# Side-chain swaps in a minibinder against a YCII-related protein

A proline sits within a helix of the target, a YCII-related domain-containing protein, offering its nonpolar ring among charged arginines and aspartates. Facing it is a helical minibinder of 85 residues.

Target sequence: MARFVVELVFGDNVDDRLAARPAHRDYLATLVDQGRLLVSGPYTDQSGAVLVYEVADEAELRELLAADPYTPAGVVAETRVHEWQTVMGSWLKD

Starting binder: SRPLSQEEFKQLIDRIIELAKKIGTKDAQDLAKLIEKHYADFLEVAKVKPGKTLEEYGRILAKFFKNDPKKLKVFEAIMGEIINQ

In silico complex, binder last:
């Protein structure tokens, strides 16, 4: 299993993003239930979001990003991906 | 028509849910469940786009159902009823 930090940069169409957000949140909830999304949330200024995935590899990650309802809605201007190693944090499992 | 306040917009969302439940068809029940599940996301519309009329908010909210013709049809019937009151 590998962990990836993903940053979404939102485009300018706030109406389209608001309209797509229920489906996006339903989709993310399924990934949380499957253990494939560890945490996610938008920046407080709503300019983007950070998500941390745990998946088999980058190919699986790319499939999950493509399936996100935000993708066909055209509301993500840029997606930034970095494979990530969790070293420490207060919410880490032992 | 006149701009809605935040409280009047909340009342609009609540009224849509109420009328959907009253219709009681499967599509109308599914519409009500969707709005209830995502209530905060629906309420956010008036925070992001304040001061719109009933008709304007109806058009903005319709975008939530653009890919779901069954829910869109029920939603538009409900909005037509509300606008005609």
């Amino acid at each position: 299993m590998a962990r990836f930090v993903v940053e979404l940069v939102f485009g300018d169409n706030v109406d389209d993003r608001l309209a797509a957000r229920p489906a996006h949140r339903d989709y993310l909830a399924t990934l949380v239930d499957q253990g494939r999304l560890l945490v996610s949330g938008p920046y407080t200024d709503q300019s983007g979001a950070v998500l941390v995935y745990e998946v088999a590899d980058e190919a699986e990650l790319r499939e999950l990003l493509a399936a996100d309802p935000y993708t066909p809605a055209g509301v993500v201007a840029e997606t930034r991906v970095h494979e990530w190693q969790t070293v420490m944090g207060s919410w880490l499992k032992d | 028509s006149r701009p809605l306040s935040q409280e009047e917009f909340k009342q609009l969302i609540d009224r849509i849910i109420e009328l959907a439940k009253k219709i009681g068809t499967k599509d109308a029940q599914d519409l009500a469940k969707l709005i209830e599940k995502h209530y905060a996301d629906f309420l956010e519309v008036a925070k992001v786009k304040p001061g719109k009329t009933l008709e304007e908010y109806g058009r903005i909210l319709a975008k939530f159902f653009k890919n779901d013709p069954k829910k869109l049809k029920v939603f538009e019937a409900i909005m037509g009823e509300i606008i005609n009151q």

All structures and effects on binding here are computed, so treat them as informed guesses rather than measurements.

In the starting model, the binder's His38 and Phe64 rest against that proline, Pro22. Phe64 also covers target Leu18 and Ala19, and salt bridges flank this nonpolar patch. Each candidate makes its swaps in the parent, meaning the best binder so far, and is compared with it.

## Candidate 1

Does the binder gain or lose affinity with alanine in place of Lys37 and lysine in place of Glu44?

Prediction: It loses affinity, and the parent stays.

In the parent, Lys37 forms a salt bridge with target Asp26, while Glu44 grazes target Arg21. The candidate cannot be placed reliably, but removing a charge pair and setting lysine near arginine could both be costly.

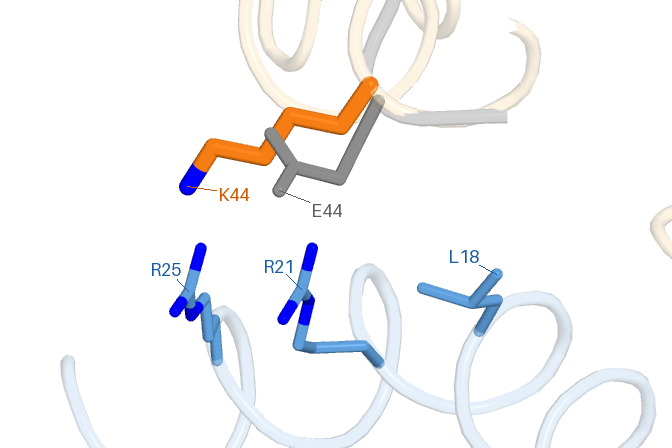
Lysine in place of Glu44, overlaid on the parent's pose near target Leu18, Arg21 and Arg25, with the old side chain gray, the new one orange and target residues blue. In every panel, a dashed line is a polar contact in that particular model; the description keeps to bonds found in a majority of the models.

## Candidate 2

Would a variant with methionine in place of Val48 and leucine in place of Phe64 bind the target better or worse than the parent?

Prediction: Worse than the parent, so neither swap is kept.

Val48 in helix 2 and Phe64 in helix 3 both lean on target Leu18. The replacements are also nonpolar, yet no dependable pose emerges, which suggests that shape matters as well as greasiness.

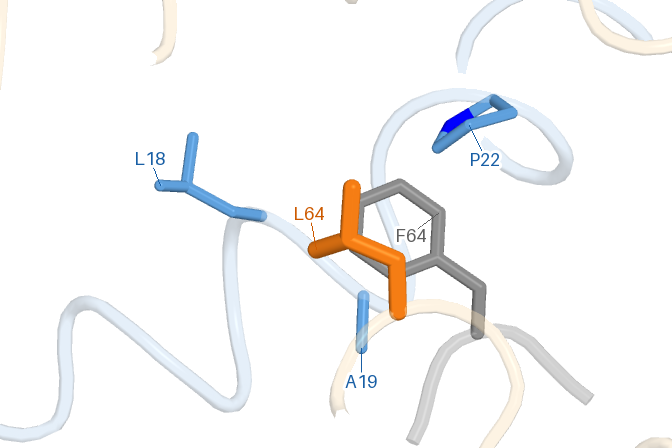
Leucine in place of Phe64, beside target Leu18, Ala19 and Pro22.

## Candidate 3

Are arginine in place of Lys37 and tyrosine in place of Phe64 likely to strengthen binding?

Prediction: No, they probably weaken it, and both are dropped.

Arginine keeps the positive charge that faced target Asp26, while tyrosine adds a hydroxyl to the ring covering the nonpolar patch. Burying that hydroxyl could be unfavorable, though the new contacts are uncertain.

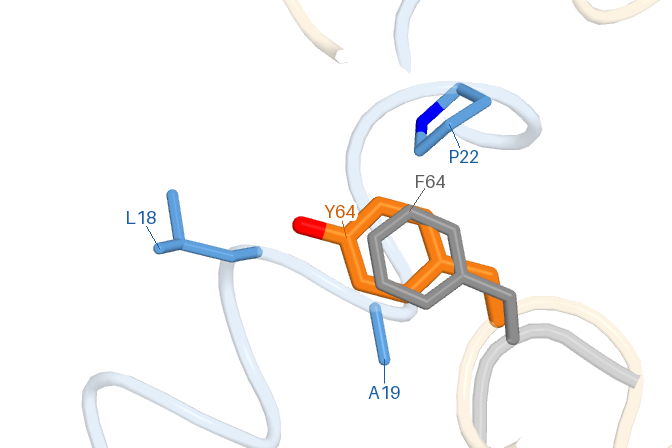
Tyrosine in place of Phe64, with target Leu18, Ala19 and Pro22.

## Candidate 4

Would tyrosine in place of Phe64 and glutamine in place of Lys66 be a step backward?

Prediction: Yes, binding worsens, and the parent stands.

Lys66, in a binder loop, only brushes target Asp16, so it has little contact to lose. Suspicion falls on the tyrosine shared with candidate 3, but there is no trustworthy pose to confirm it.

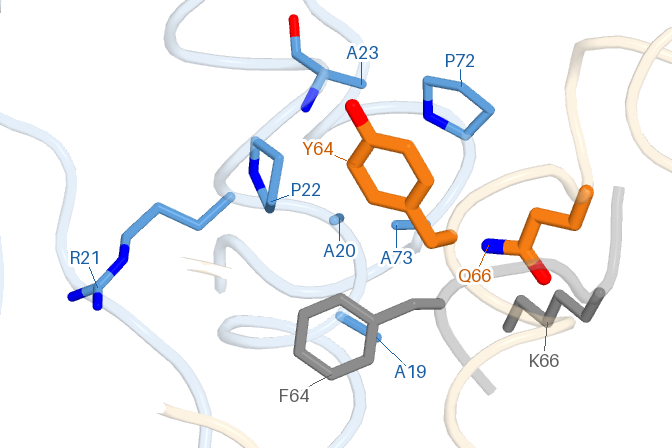
Tyrosine in place of Phe64 and glutamine in place of Lys66, with target residues including Ala19, Arg21 and Pro22.

## Candidate 5

Is affinity gained or lost with phenylalanine in place of Lys37 and glutamate in place of Lys63?

Prediction: Affinity is lost, so both lysines remain.

The parent pairs Lys37 with target Asp26 and Lys63 with target Asp16. How the candidate docks is unclear, but phenylalanine cannot form a salt bridge, and glutamate might be repelled by target Asp15 and Asp16.

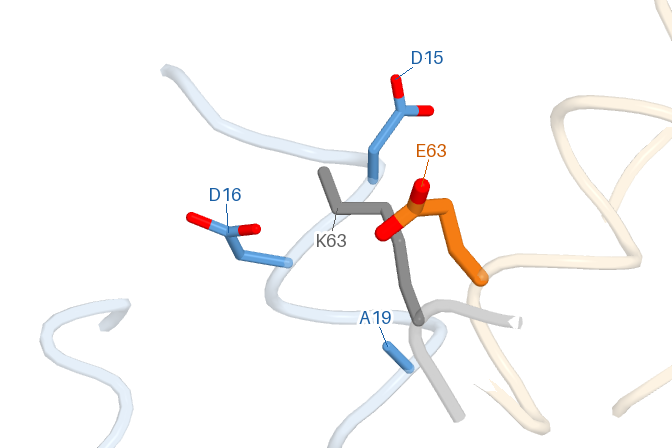
Glutamate in place of Lys63, near target Asp15, Asp16 and Ala19.

## Candidate 6

Would the design bind better or worse with phenylalanine in place of His38 and glutamine in place of Asp41?

Prediction: Worse, and the parent is unchanged.

His38 hydrogen-bonds to target Asp26, and Asp41 pairs with target Arg21 and Arg25. Phenylalanine lacks histidine's ring nitrogens and glutamine lacks aspartate's charge, which may explain why no convincing complex appears.

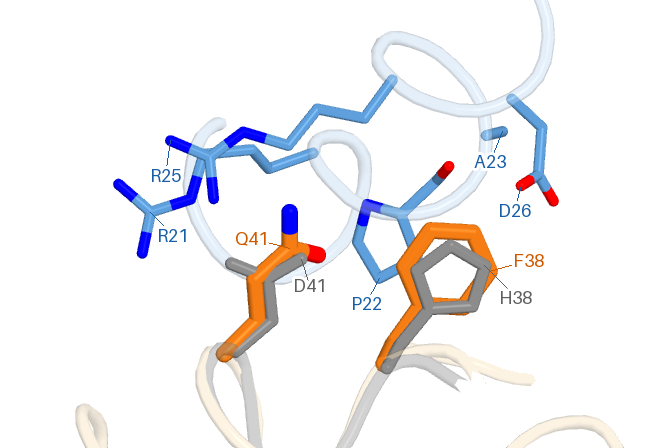
Glutamine in place of Asp41 and phenylalanine in place of His38, overlaid on the parent's pose by target Arg21, Pro22, Arg25 and Asp26.

## Candidate 7

Is leucine in place of Glu44, with isoleucine in place of Phe64, likely to strengthen binding?

Prediction: No, the pair probably weakens it and is set aside.

Leucine removes a negative charge near target Arg21, and isoleucine offers the nonpolar patch less surface than a flat ring. Either could matter, but the candidate's placement is too doubtful to tell.

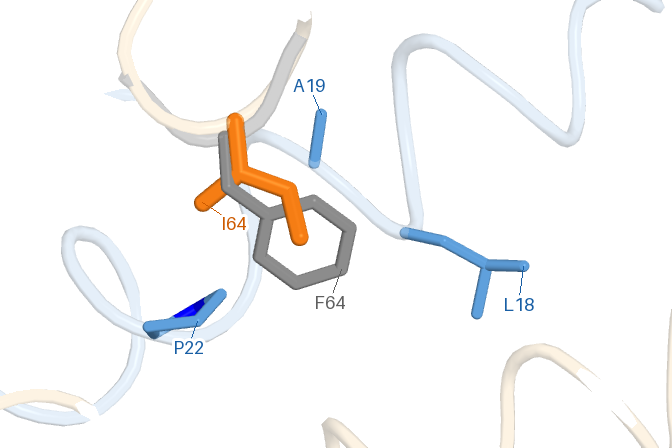
Isoleucine in place of Phe64, overlaid on the parent's pose beside target Leu18, Ala19 and Pro22.

## Candidate 8

Would aspartate in place of Glu44 and isoleucine in place of Lys49 be a step backward?

Prediction: No, a large step forward. This becomes the parent.

Where glutamate hardly met target Arg21, the shorter Asp44 forms a salt bridge. In the binder's loop, Ile49 gives up lysine's salt bridge to target Asp15 but packs against Val14, Asp15 and Leu18. Binder Asp41 also settles against target Pro22. A better-placed charge and broader nonpolar contact may both contribute.

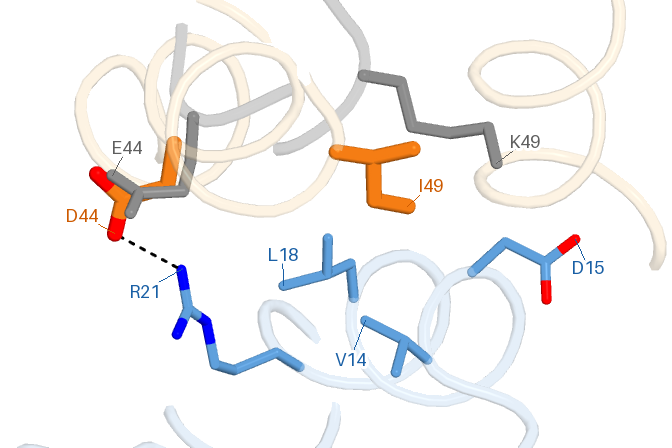
Isoleucine in place of Lys49 and aspartate in place of Glu44, with target Val14, Asp15, Leu18 and Arg21.

## Candidate 9

Does the binder gain or lose affinity with tyrosine in place of Leu34 and isoleucine in place of Val48?

Prediction: It gains affinity, and both swaps pass into the new parent.

Leu34, in helix 2, had no lasting contact, whereas tyrosine just reaches target Pro22 and Ala23. Ile48 keeps valine's contact with target Leu18 and extends to Gln46 in a target loop. The larger side chains plausibly fill out the interface, though their contributions cannot be separated.

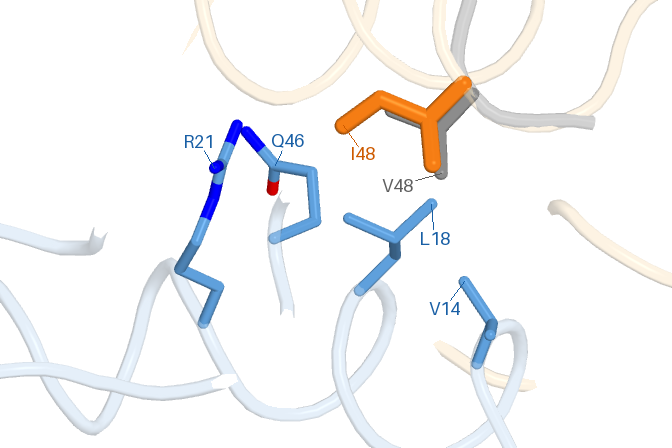
Isoleucine in place of Val48, among target Val14, Leu18, Arg21 and Gln46.

## Candidate 10

With tryptophan in place of Tyr34 and methionine in place of Ile48, would the candidate bind the target better or worse than the parent?

Prediction: Worse than the parent, which stays.

Trp34 packs against target Pro22 and hydrogen-bonds to Asp26, and Met48 adds target Val14 to isoleucine's contacts. Binder Lys63, however, stops packing against target Asp15. Contacts mostly grow, so they do not readily explain the result.

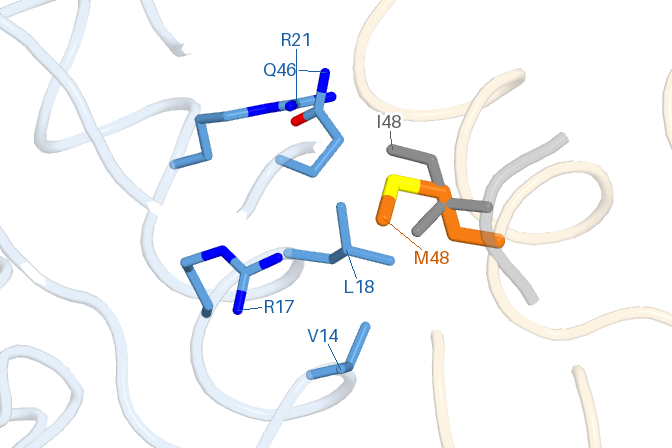
Methionine in place of Ile48, with target Val14, Arg17, Leu18, Arg21 and Gln46.

## Candidate 11

Are valine in place of Asp44 and methionine in place of Lys63 likely to strengthen binding?

Prediction: No, they probably weaken it greatly. Neither is kept.

In the parent, Asp44 pairs with target Arg21, and Lys63 with target Asp15 and Asp16. Nonpolar replacements cannot make those salt bridges, a likely reason the candidate finds no clear position on the target.

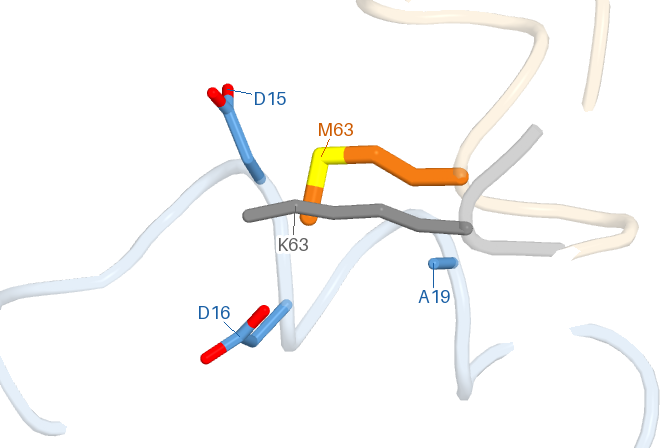
Methionine in place of Lys63, near target Asp15, Asp16 and Ala19.

## Candidate 12

Would phenylalanine in place of Asp41 and methionine in place of Ile48 set the binder back?

Prediction: Yes, binding worsens sharply, and the parent stands.

Phe41 lies against target Arg21, Pro22 and Arg25, but aspartate's salt bridges to the arginines are gone. Met48 touches target Leu18 and Gln46, as isoleucine did. The lost charge seems the larger problem, although methionine may share the blame.

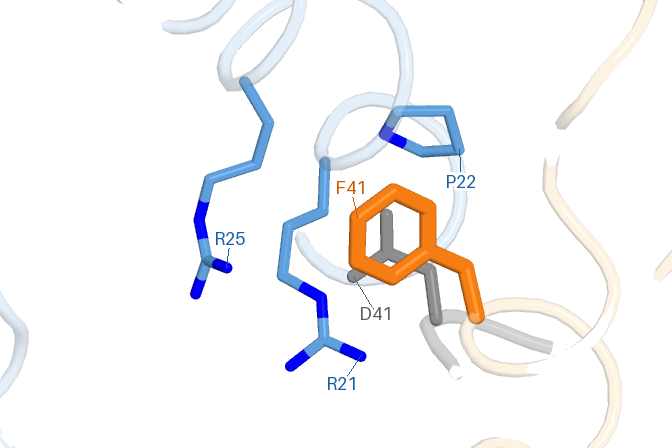
Phenylalanine in place of Asp41, beside target Arg21, Pro22 and Arg25.

## Candidate 13

Is affinity gained or lost with isoleucine in place of Lys37 and valine in place of Ile60?

Prediction: Neither; affinity is about the same, and the parent is retained.

Ile37 loses the salt bridge to target Asp26. In helix 3, Val60 packs against target Asp15, which Ile60 only skimmed. Elsewhere, binder Asp44 gains packing with target Arg21, and binder Ile49 loses it with target Asp15. The Lys37 bridge appears dispensable, unless the gains mask its loss.

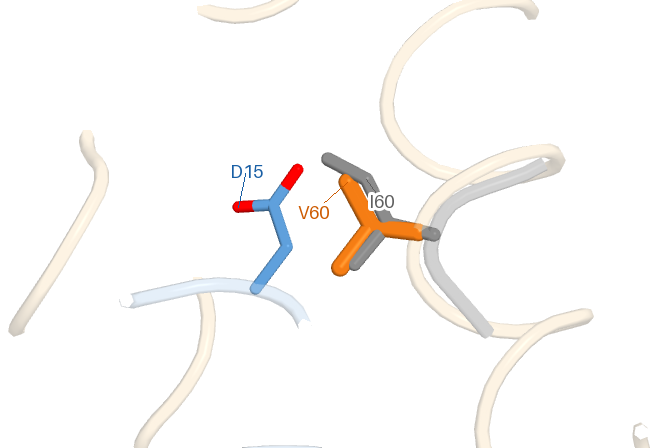
Valine in place of Ile60, next to target Asp15.

## Candidate 14

Would the design bind better or worse with tyrosine in place of Ile49 and threonine in place of Phe64?

Prediction: Far worse, so both swaps are dropped.

Together, Ile49 and Phe64 cover the target's nonpolar strip from Val14 to Pro22. Tyrosine may crowd one end while the small, polar threonine leaves the other exposed, but no reliable pose is available to check this.

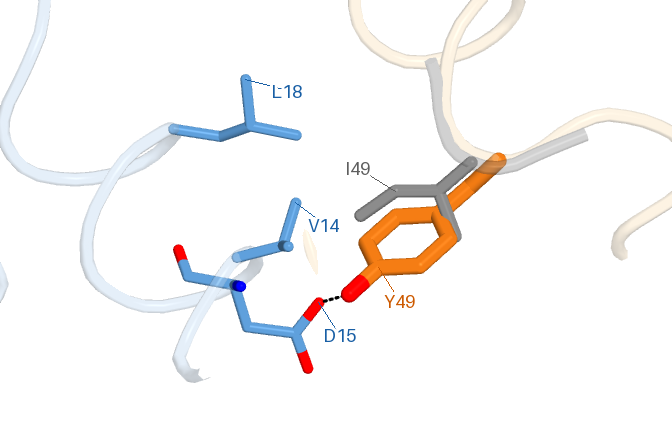
Tyrosine in place of Ile49, with target Val14, Asp15 and Leu18.

## Candidate 15

Are histidine in place of Asp44 and isoleucine in place of Phe64 likely to tighten binding?

Prediction: No, they probably make it much weaker. The parent stays.

His44 packs against target Arg21 and hydrogen-bonds to it, with no salt bridge. Binder Asp41 likewise trades its Arg21 bridge for packing and a backbone hydrogen bond, and leaves target Pro22. Ile64 loses target Leu18. Binder Tyr34 now packs against Pro22, apparently too little to offset the lost charge pairing and coverage.

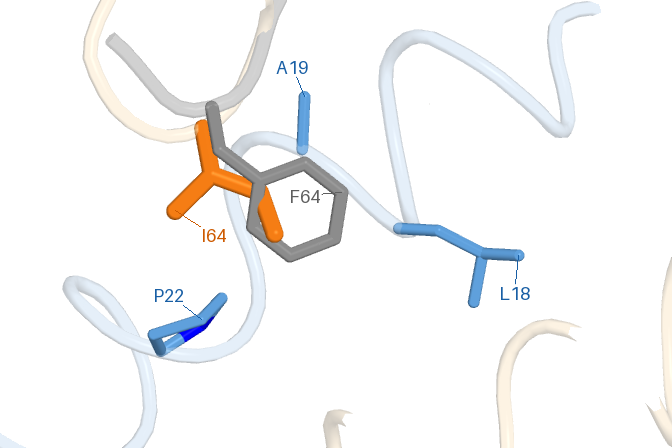
Isoleucine in place of Phe64, beside target Leu18, Ala19 and Pro22.

## Candidate 16

Would glutamine in place of Lys63 and asparagine in place of Phe64 be a step backward?

Prediction: Yes, binding worsens greatly, and neither swap carries forward.

Gln63 merely brushes target Asp15, Asp16 and Ala19, without lysine's salt bridges. Asn64 scarcely reaches the patch that phenylalanine covered, and binder Asp41 slips off target Pro22. Neutral amides seem to supply neither the charge nor the nonpolar surface that helix 3 needs.

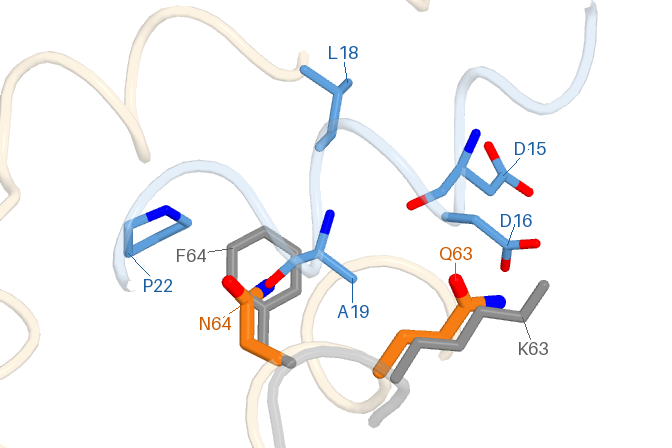
Glutamine in place of Lys63 and asparagine in place of Phe64, with target Asp15, Asp16, Leu18, Ala19 and Pro22.

## Candidate 17

Does the binder gain or lose affinity with glutamine in place of Asp44 and tryptophan in place of Lys63?

Prediction: It loses a great deal, and the parent remains.

As in candidate 11, the charges facing target Arg21, Asp15 and Asp16 disappear and the docking is uncertain. Quite different replacements giving a similar result point toward the missing charges as the cause.

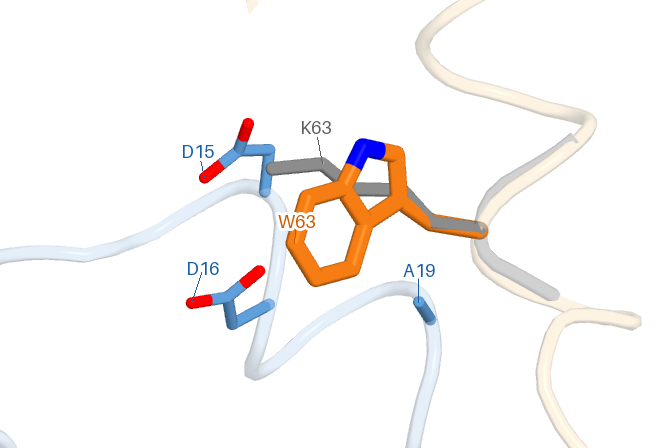
Tryptophan in place of Lys63, overlaid on the parent's pose near target Asp15, Asp16 and Ala19.

## Candidate 18

Would a design with alanine in place of Tyr34 and glutamate in place of Asp44 bind the target better or worse than the parent?

Prediction: Worse than the parent, which is kept.

Ala34 loses tyrosine's light contact with target Pro22 and Ala23, while Glu44 still pairs with target Arg21. Charge is preserved, so the cost may lie in the missing ring or in holding a longer, more flexible acid in position.

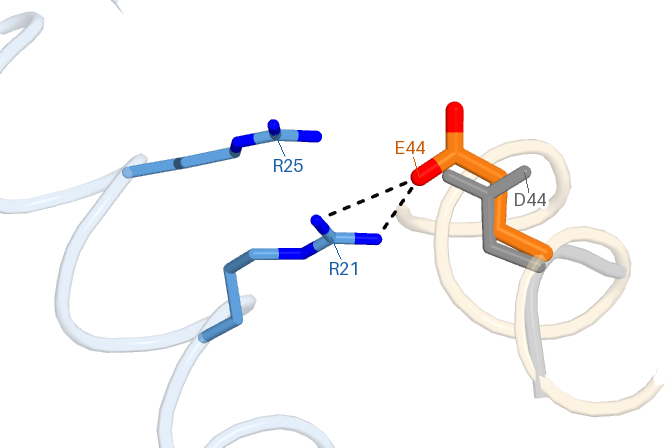
Glutamate in place of Asp44, beside target Arg21 and Arg25.

## What this target wants from a binder

The best design is candidate 9, predicted to bind far better than the start. It carries Asp44 and Ile49 from candidate 8, plus Tyr34 and Ile48, and its interface is modelled with confidence.

Final binder: SRPLSQEEFKQLIDRIIELAKKIGTKDAQDLAKYIEKHYADFLDVAKIIPGKTLEEYGRILAKFFKNDPKKLKVFEAIMGEIINQ

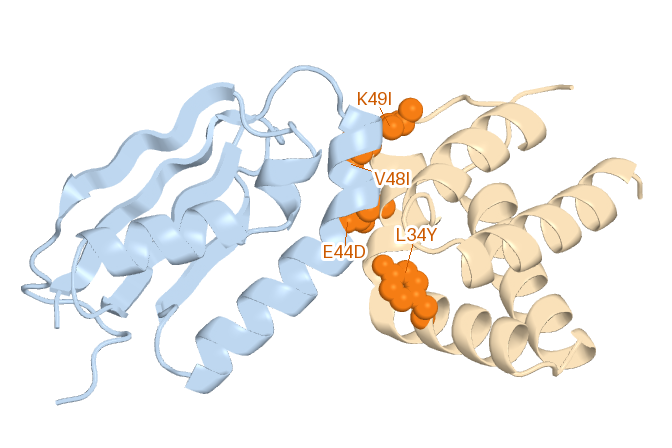
The whole final complex, with the target pale blue, the binder pale orange and side chains that differ from the start as orange spheres.

The predictions favor well-fitted nonpolar side chains along the target helix: binder Phe64 over target Leu18, Ala19 and Pro22, Ile48 against target Leu18 and Gln46, and Ile49 against target Val14, Asp15 and Leu18.

Around that core they favor complementary charges, with the short acids Asp41 and Asp44 facing the target's arginines and Lys63 facing target Asp15 and Asp16. Binder His38 combines packing on target Pro22 with a hydrogen bond to Asp26. At the binder's rim, tyrosine appears to suit position 34, while Lys37 seems replaceable.

The predictions argue against removing the charges at binder positions 41, 44 and 63, putting methionine at 48, or exchanging Phe64 for a smaller or more polar residue, even tyrosine. Because swaps always come in pairs here, each preference is an inference. Overall, the models favor matching shape and charge over simply adding contacts.